Substitutions in a minibinder against a Streptomyces WXG100 protein

The binder covered a long, mostly helical face of the target, a WXG100 family type VII secretion target from Streptomyces. The face ran from a proline and a short loop, across exposed aromatic side chains, to a polar, charged stretch. The first two helices of the 87-residue binder lay along it.

Target sequence: MAHTIDELVELQRAADAAQAELQRVQKAFGRPTEGRWAAEQHTEWETAFRAWSDLSRQVQLAITEHAESEGTSRGELEAEVQRRARQPEQDGPGGE

Starting binder: SEPEQAKETLERMIRLQIRHAKDYAGDPDLAQKDLDQFYKAVENFVDALSDEDRERFKAGFRDAKRAVKGGASLEEALADLLRKFLQ

Computed backbone of the complex, before any changes:
């Protein structure tokens, strides 16, 4: 069975968080053009990349499966999932 | 040196993407998306390459995108990119 829309949004949020972590790690270590990275910095960046790549793959496959099961446009579903994932998480009315 | 480090990092990341490509069901649109996301994630290392290696990577990457659009598997397209990049 395909993931629910809420589950797709959760997966997308996890992928977005992994992407943000990859960007933060890159910013914290400076651009590779500006100096030599230490082995530990490369390892940390590669770990973040691996996590992002795995999550990105998972969410993309789940979106495809959901669109197929519903007979709907994959492109429209993906856009909606990404749009909702960019919204702050809410536990109920009045959340910030 | 920084260009050599960047090349080693890119080689490892291309190999990782080849492993992930084996899991795809031959969806050309998904493969294109994966390639675009990959490039964006590693572009700072692409920028750190020597001029020769950078142009080789970019040319090979364009070839990979065209190959996928033309029906090649993502795995084969990435393997070709790796081969061209390391040559």
């Amino acid at each position: 069975m395909a993931h629910t829309i809420d589950e797709l949004v959760e997966l997308q949020r996890a992928a977005d968080a992994a992407q943000a972590e990859l960007q933060r790690v890159q910013k914290a270590f400076g651009r590779p053009t500006e100096g030599r990275w230490a082995a530990e910095q490369h390892t940390e960046w590669e770990t973040a990349f691996r996590a992002w790549s795995d999550l990105s793959r998972q969410v993309q496959l789940a979106i495809t499966e959901h669109a197929e099961s519903e007979g709907t446009s994959r492109g429209e579903l993906e856009a909606e999932v990404q749009r909702r994932a960019r919204q702050p998480e809410q536990d109920g009315p009045g959340g910030e | 040196s920084e260009p050599e480090q960047a090349k080693e990092t890119l080689e490892r990341m291309i190999r990782l993407q080849i492993r992930h490509a084996k899991d795809y069901a031959g969806d050309p649109d998904l493969a294109q998306k994966d390639l675009d996301q990959f490039y964006k994630a590693v572009e700072n290392f692409v920028d750190a390459l020597s001029d020769e290696d950078r142009e080789r990577f970019k040319a090979g990457f364009r070839d990979a995108k065209r190959a996928v659009k033309g029906g090649a598997s993502l795995e084969e397209a990435l393997a070709d990119l790796l081969r061209k990049f390391l040559q």

All structures were computed, and effects on binding were inferred from those models rather than measured. Each variant was built on and compared with the reference, meaning the best design so far, and every substitution was in the binder.

With F45V and A79I, predicted binding was much weaker than for the starting design. Binder Phe45 had nestled among the target's Pro32, Trp37, His42 and Trp45, while Ala79 had no stable contact. The variant could not be placed reliably on the target. Valine probably left that aromatic cluster underfilled, though an effect of Ile79 on the fold could not be excluded.

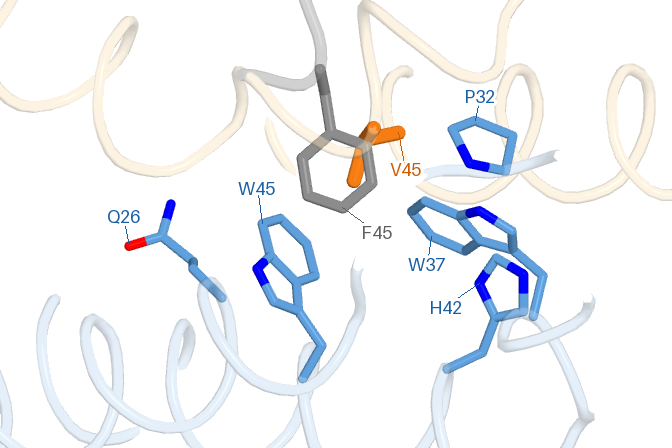
F45V is shown with the old side chain in gray, the new one in orange, and target Gln26, Pro32, Trp37, His42 and Trp45 in blue. Only one of the repeated predictions is pictured each time, with dashes for its possible hydrogen bonds; the text goes by what most predictions agree on, which may be fewer bonds.

R12F with K33G also made predicted binding much weaker. Binder Arg12 and Lys33 had formed salt bridges with target Glu46 and Glu78, respectively, and the variant's position was uncertain. Neither replacement could pair with a carboxylate, and glycine may also have loosened the second helix.

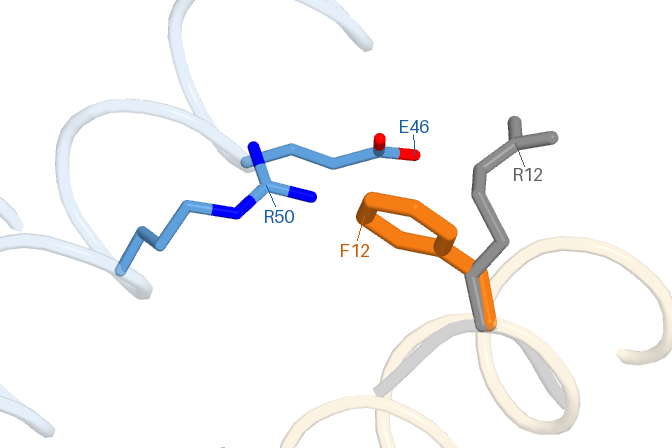
R12F is shown near target Glu46 and Arg50, with the variant laid onto the earlier design's pose.

Predicted binding was weaker for F38S and A48Q. Binder Phe38 had rested against target Phe49, whereas serine only grazed Trp52. Binder Gln48 kept alanine's contact with target Pro32 but lost Thr33, and some packing along the first helix disappeared. Removing a ring from the aromatic center was a plausible cost.

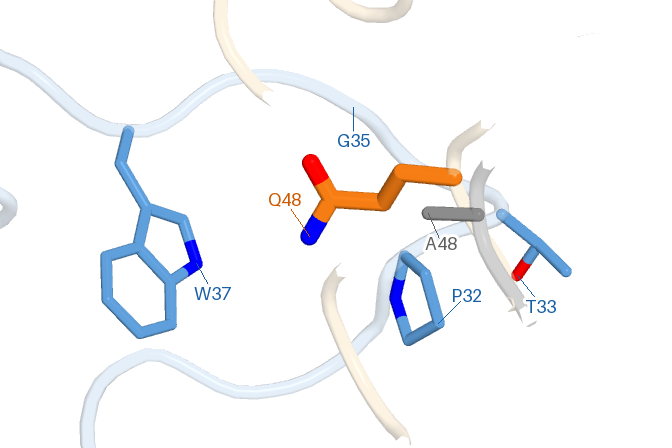
A48Q is shown beside target Pro32, Thr33, Gly35 and Trp37.

The pair M13F and D47N gave much weaker predicted binding. Binder Met13 had lain across target Trp45, Glu46 and Phe49, while Asp47 only brushed Thr33. No dependable binding arrangement emerged, perhaps because a rigid ring could not fit where flexible methionine had.

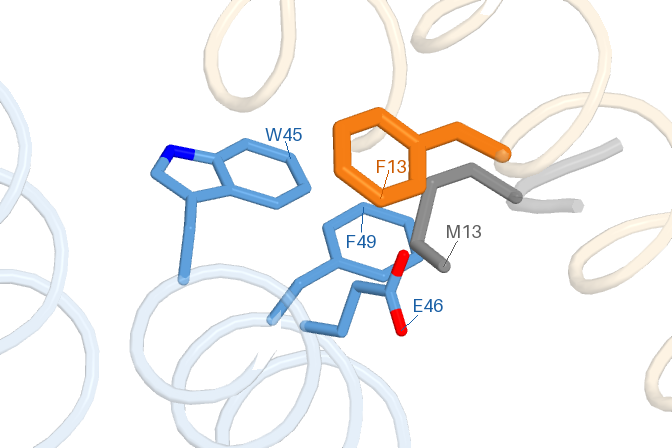
M13F is shown with target Trp45, Glu46 and Phe49.

A6S and A41Q made predicted binding stronger, and this variant became the reference. Binder Gln41 lay against target Phe49 and Trp52 as alanine had, possibly covering more of the rings, and Ser6 came into light contact with Pro32 and His42. Nearby, binder Glu2 gained packing on target Pro32 and hydrogen bonds to His42 and the Trp37 backbone. These gains may have outweighed losses along the second helix, including binder Gln37's hydrogen bond to target Ser56.

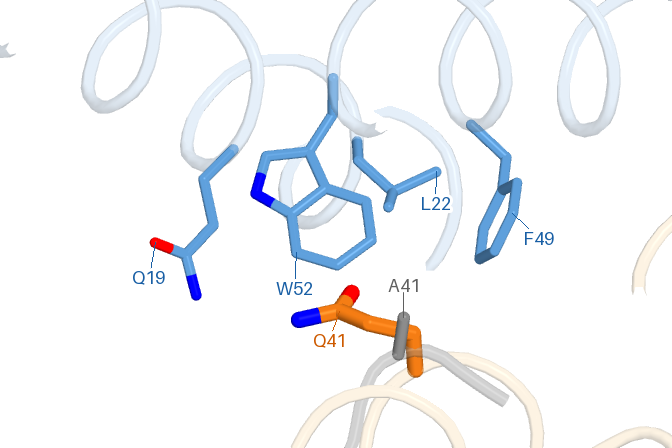
A41Q is shown with target Gln19, Leu22, Phe49 and Trp52.

Against this new reference, Q17H with V42W was predicted to bind much more weakly. Binder Gln17 had hydrogen-bonded to target Ser53, but histidine held no lasting contact. Binder Trp42 pressed on target Phe49, which valine had only skimmed, yet Glu2 lost its newly gained contacts. The bulky indole may have shifted the binder.

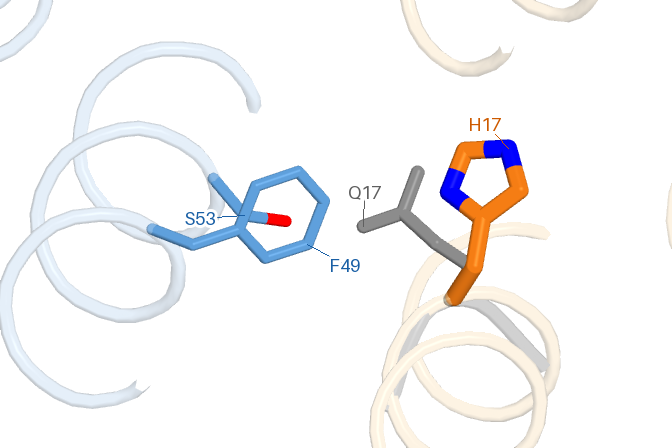
Q17H is shown near target Phe49 and Ser53.

For M13V and H20Q, predicted binding was stronger, and both were carried forward. Binder Val13 retained packing on target Trp45 and Phe49 while giving up Glu46, suggesting that a compact hydrophobe sufficed. Binder Gln20 kept histidine's hydrogen bonds to target Ser53 and Asp54 and added one involving backbone with Arg57. A flexible amide may have suited this polar patch, but the two contributions were not separated.

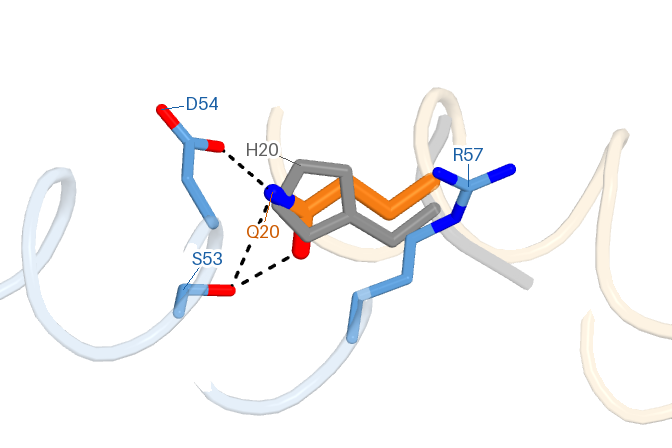
H20Q is shown with target Ser53, Asp54 and Arg57.

E2K together with Q37N left predicted binding much weaker. Binder Lys2 kept none of glutamate's contacts with target Pro32, Arg36, Trp37 and His42, and binder Gln5 and Thr9 lost contacts too. Binder Asn37 still lay on target Trp52. The likelier cause was therefore the lysine, which could not accept hydrogen bonds and shared the charge of target Arg36.

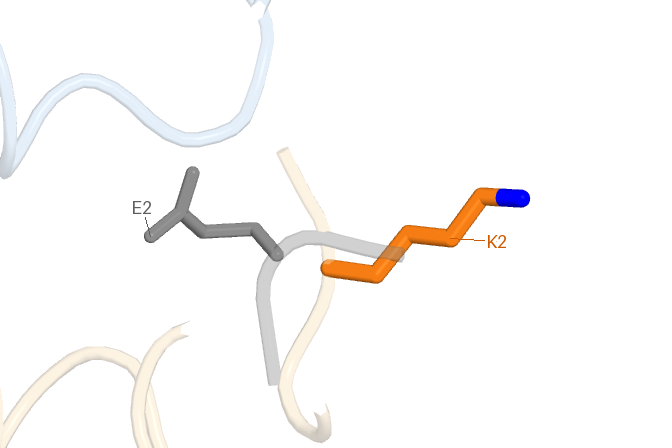
E2K is shown with the old binder laid onto the new pose and no target residue close enough to be drawn.

E2D and L30I weakened predicted binding. Binder Asp2 kept the negative charge but only brushed target Arg36, apparently too short to reach glutamate's partners. Binder Ile30 made just glancing contact with target Thr64 and Arg74, where leucine had packed on Arg74, and binder Asp23 lost its salt bridge to target Arg57.

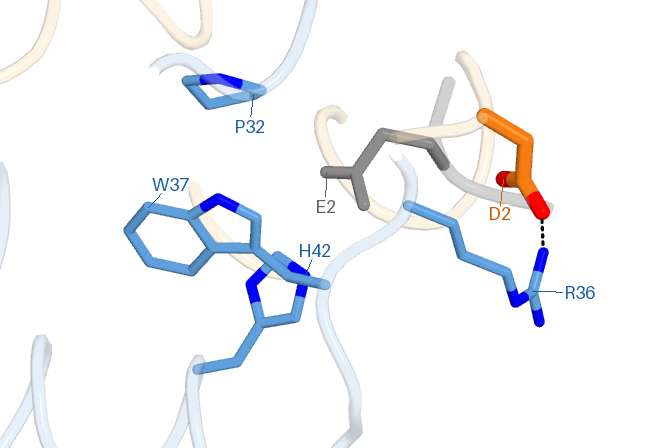
E2D is shown with target Pro32, Arg36, Trp37 and His42.

Much weaker binding was predicted for Q17L with F45Y. Binder Leu17 stayed on target Phe49 but could not hydrogen-bond to Ser53. Binder Tyr45 gained a hydrogen bond to target His42 and lost Pro32, while binder Glu2 and Thr9 lost hydrogen bonds of their own. The added hydroxyl may have disturbed the polar network around that histidine.

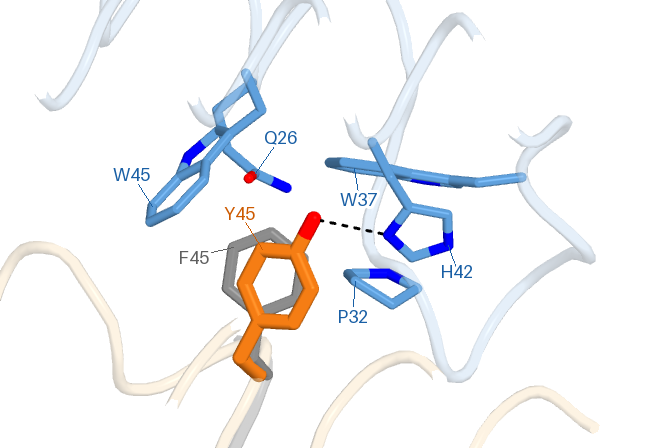
F45Y is shown among target Gln26, Pro32, Trp37, His42 and Trp45.

With E2Y and D47S, predicted binding was weaker. Binder Tyr2 lay against target Gly35 and Arg36 without glutamate's hydrogen bonds, while Ser47 grazed Thr33 just as aspartate had. Packing on the loop seemed a poor replacement for those bonds.

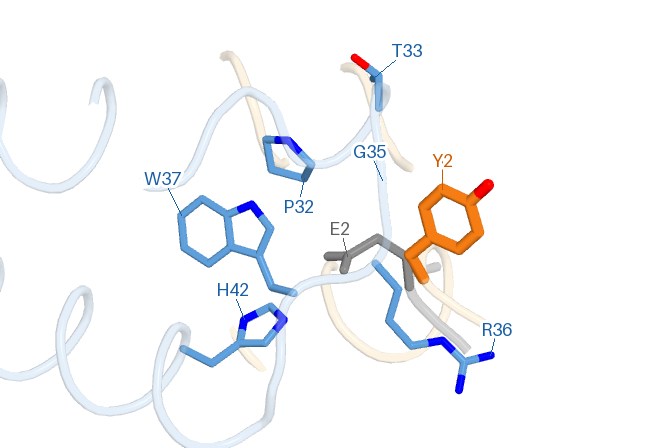
E2Y is shown with target Pro32, Thr33, Gly35, Arg36, Trp37 and His42.

Q37R plus A48G also led to weaker predicted binding. Binder Arg37 kept target Trp52 and reached Gln60, but Gly48 lost alanine's packing on Pro32. Target Arg57 traded its salt bridge from binder Asp23 to Asp34, and binder Thr9 let go of target Glu46. Either substitution could have caused this rearrangement.

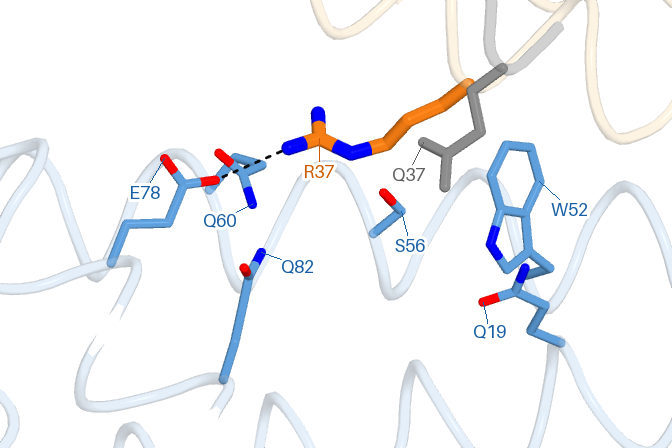
Q37R is shown with target Gln19, Trp52, Ser56, Gln60, Glu78 and Gln82.

D34N and N44V yielded stronger predicted binding and were kept in the reference. Binder position 34 had no consistent target contact before or after, and Val44 touched target Gln26 and Pro32 as asparagine had. Binder Asp23 gained target Leu61, while Val13 lost Trp45. Valine may have suited the nonpolar proline ring, but the contacts did not clearly explain the gain.

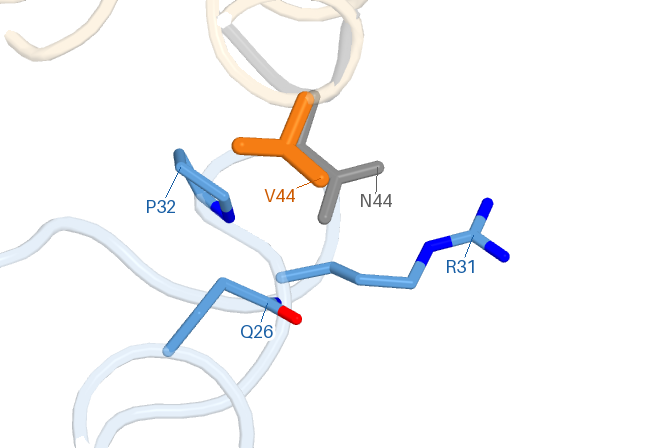
N44V is shown with target Gln26, Arg31 and Pro32.

Predicted binding became weaker with E2Q and Q5L. Binder Gln2 retained target Pro32 and the hydrogen bond to the Trp37 backbone, but lost Arg36 and His42. Binder Leu5 stayed against target His42 without glutamine's bond to the Trp37 backbone, and Thr9 again lost Glu46. Together the substitutions thinned the polar contacts around the loop.

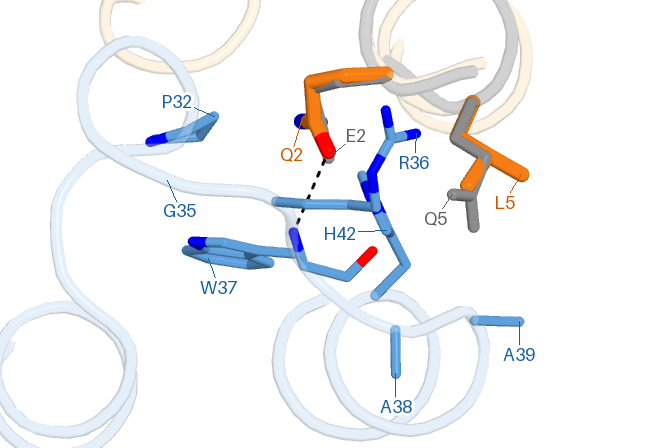
E2Q and Q5L are shown with target Pro32, His42 and the stretch from Gly35 to Ala39.

Pairing E2Q with A48G likewise gave weaker predicted binding. Here binder Gln2 kept only its packing on target Pro32, and Gly48 slipped off that proline. Since glutamine closely matches glutamate in size, the lost contacts suggested that charge mattered at position 2, although glycine may have shared the cost.

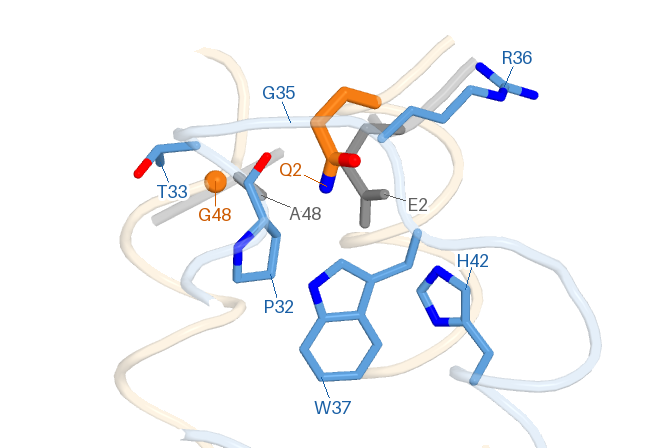
E2Q and A48G are shown with target Pro32, Thr33, Gly35, Arg36, Trp37 and His42.

For Q5Y and L16K, predicted binding was much weaker. Binder Tyr5 lay on target Ala39 and His42 without bonding to the Trp37 backbone, and neighboring binder Glu2 lost its hydrogen bonds. Binder Lys16 formed a salt bridge with target Asp54 but put positive charge beside Arg50, where leucine had simply packed. Crowding at the loop and charge repulsion were both plausible causes.

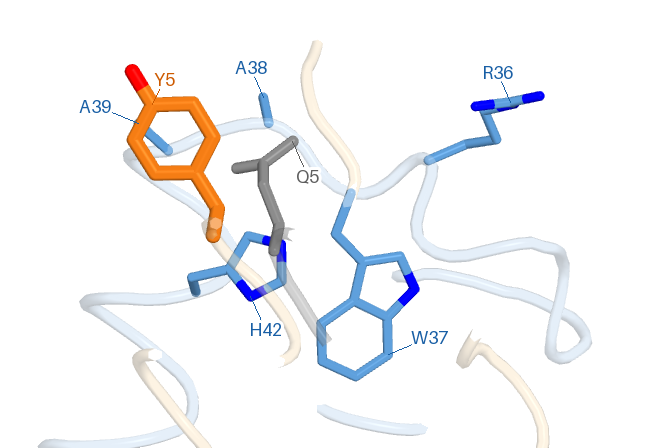
Q5Y is shown with target Arg36, Trp37, Ala38, Ala39 and His42.

Q5L with D23E left predicted binding about the same, and the reference stood. Binder Leu5 exchanged the bond to the target's Trp37 backbone for packing on Ala39, while keeping His42. Binder Glu23 lost aspartate's salt bridge to target Arg57 and only skimmed Leu61. Neither polar contact appeared essential, which pointed to E2Q as the main cost in its earlier pairing with Q5L.

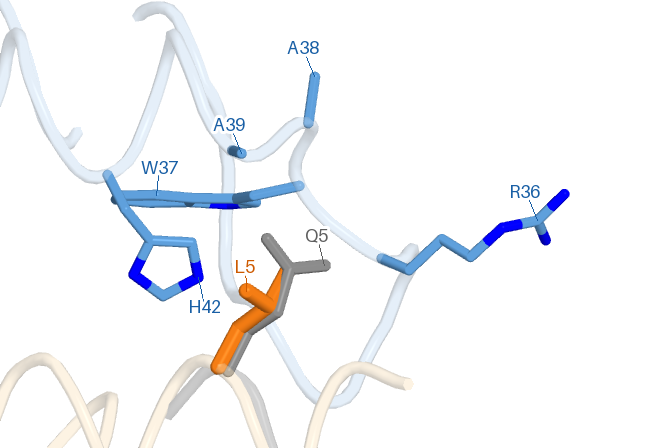
Q5L is shown with target Arg36, Trp37, Ala38, Ala39 and His42.

E2I and Q17F produced weaker predicted binding. Binder Ile2 rested on target Gly35 and Arg36, while Phe17 lost glutamine's packing on Phe49 and only brushed Ser53. Neither side chain could hydrogen-bond, and a new bond from binder Asn34 to target Gln60 apparently did not compensate.

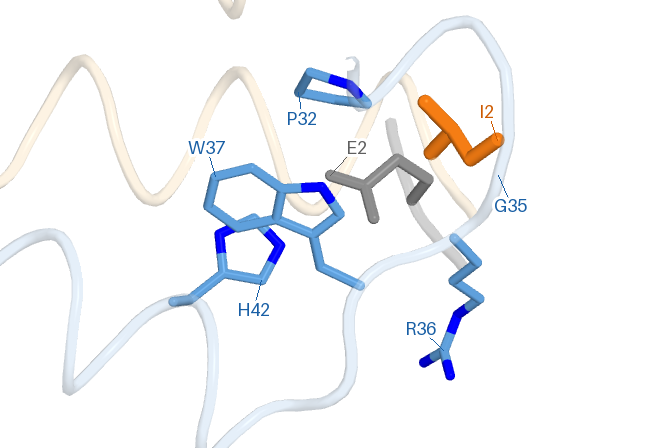
E2I is shown with target Pro32, Gly35, Arg36, Trp37 and His42.

The best design overall carried A6S, M13V, H20Q, D34N, A41Q and N44V. Its predicted binding was much stronger than that of the start, and its interface was modelled with confidence.

Final binder: SEPEQSKETLERVIRLQIRQAKDYAGDPDLAQKNLDQFYKQVEVFVDALSDEDRERFKAGFRDAKRAVKGGASLEEALADLLRKFLQ

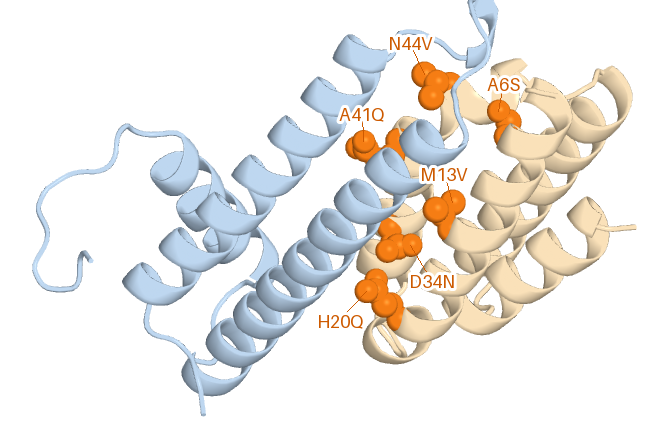
The final complex is shown with the target in pale blue, the binder in pale orange and the side chains that differ from the start as orange spheres.

Because substitutions came in pairs, the preferences at single positions remained inferences. At the loop end, the predictions favored glutamate at binder position 2, with the reach and charge to engage target Arg36, His42 and the Trp37 backbone. Every variant that replaced it fared worse. They also favored phenylalanine at binder position 45 in the aromatic cluster, with valine at 44 and alanine at 48 against target Pro32. Binder position 5 appeared to tolerate glutamine or leucine.

In the center, the predictions favored covering target Phe49 and Trp52 with binder Val13, Phe38, Gln37 and Gln41, the last also bonding to target Gln23 in the final model. Along the polar stretch, they favored glutamines at binder positions 17 and 20 for target Ser53 and Asp54, with Arg12 and Lys33 paired to target Glu46 and Glu78. The changes to avoid, on these predictions, were new aromatic bulk at binder positions 5, 13, 17 or 42, lysine beside target Arg36 or Arg50, and glycine or other small residues in place of established contacts.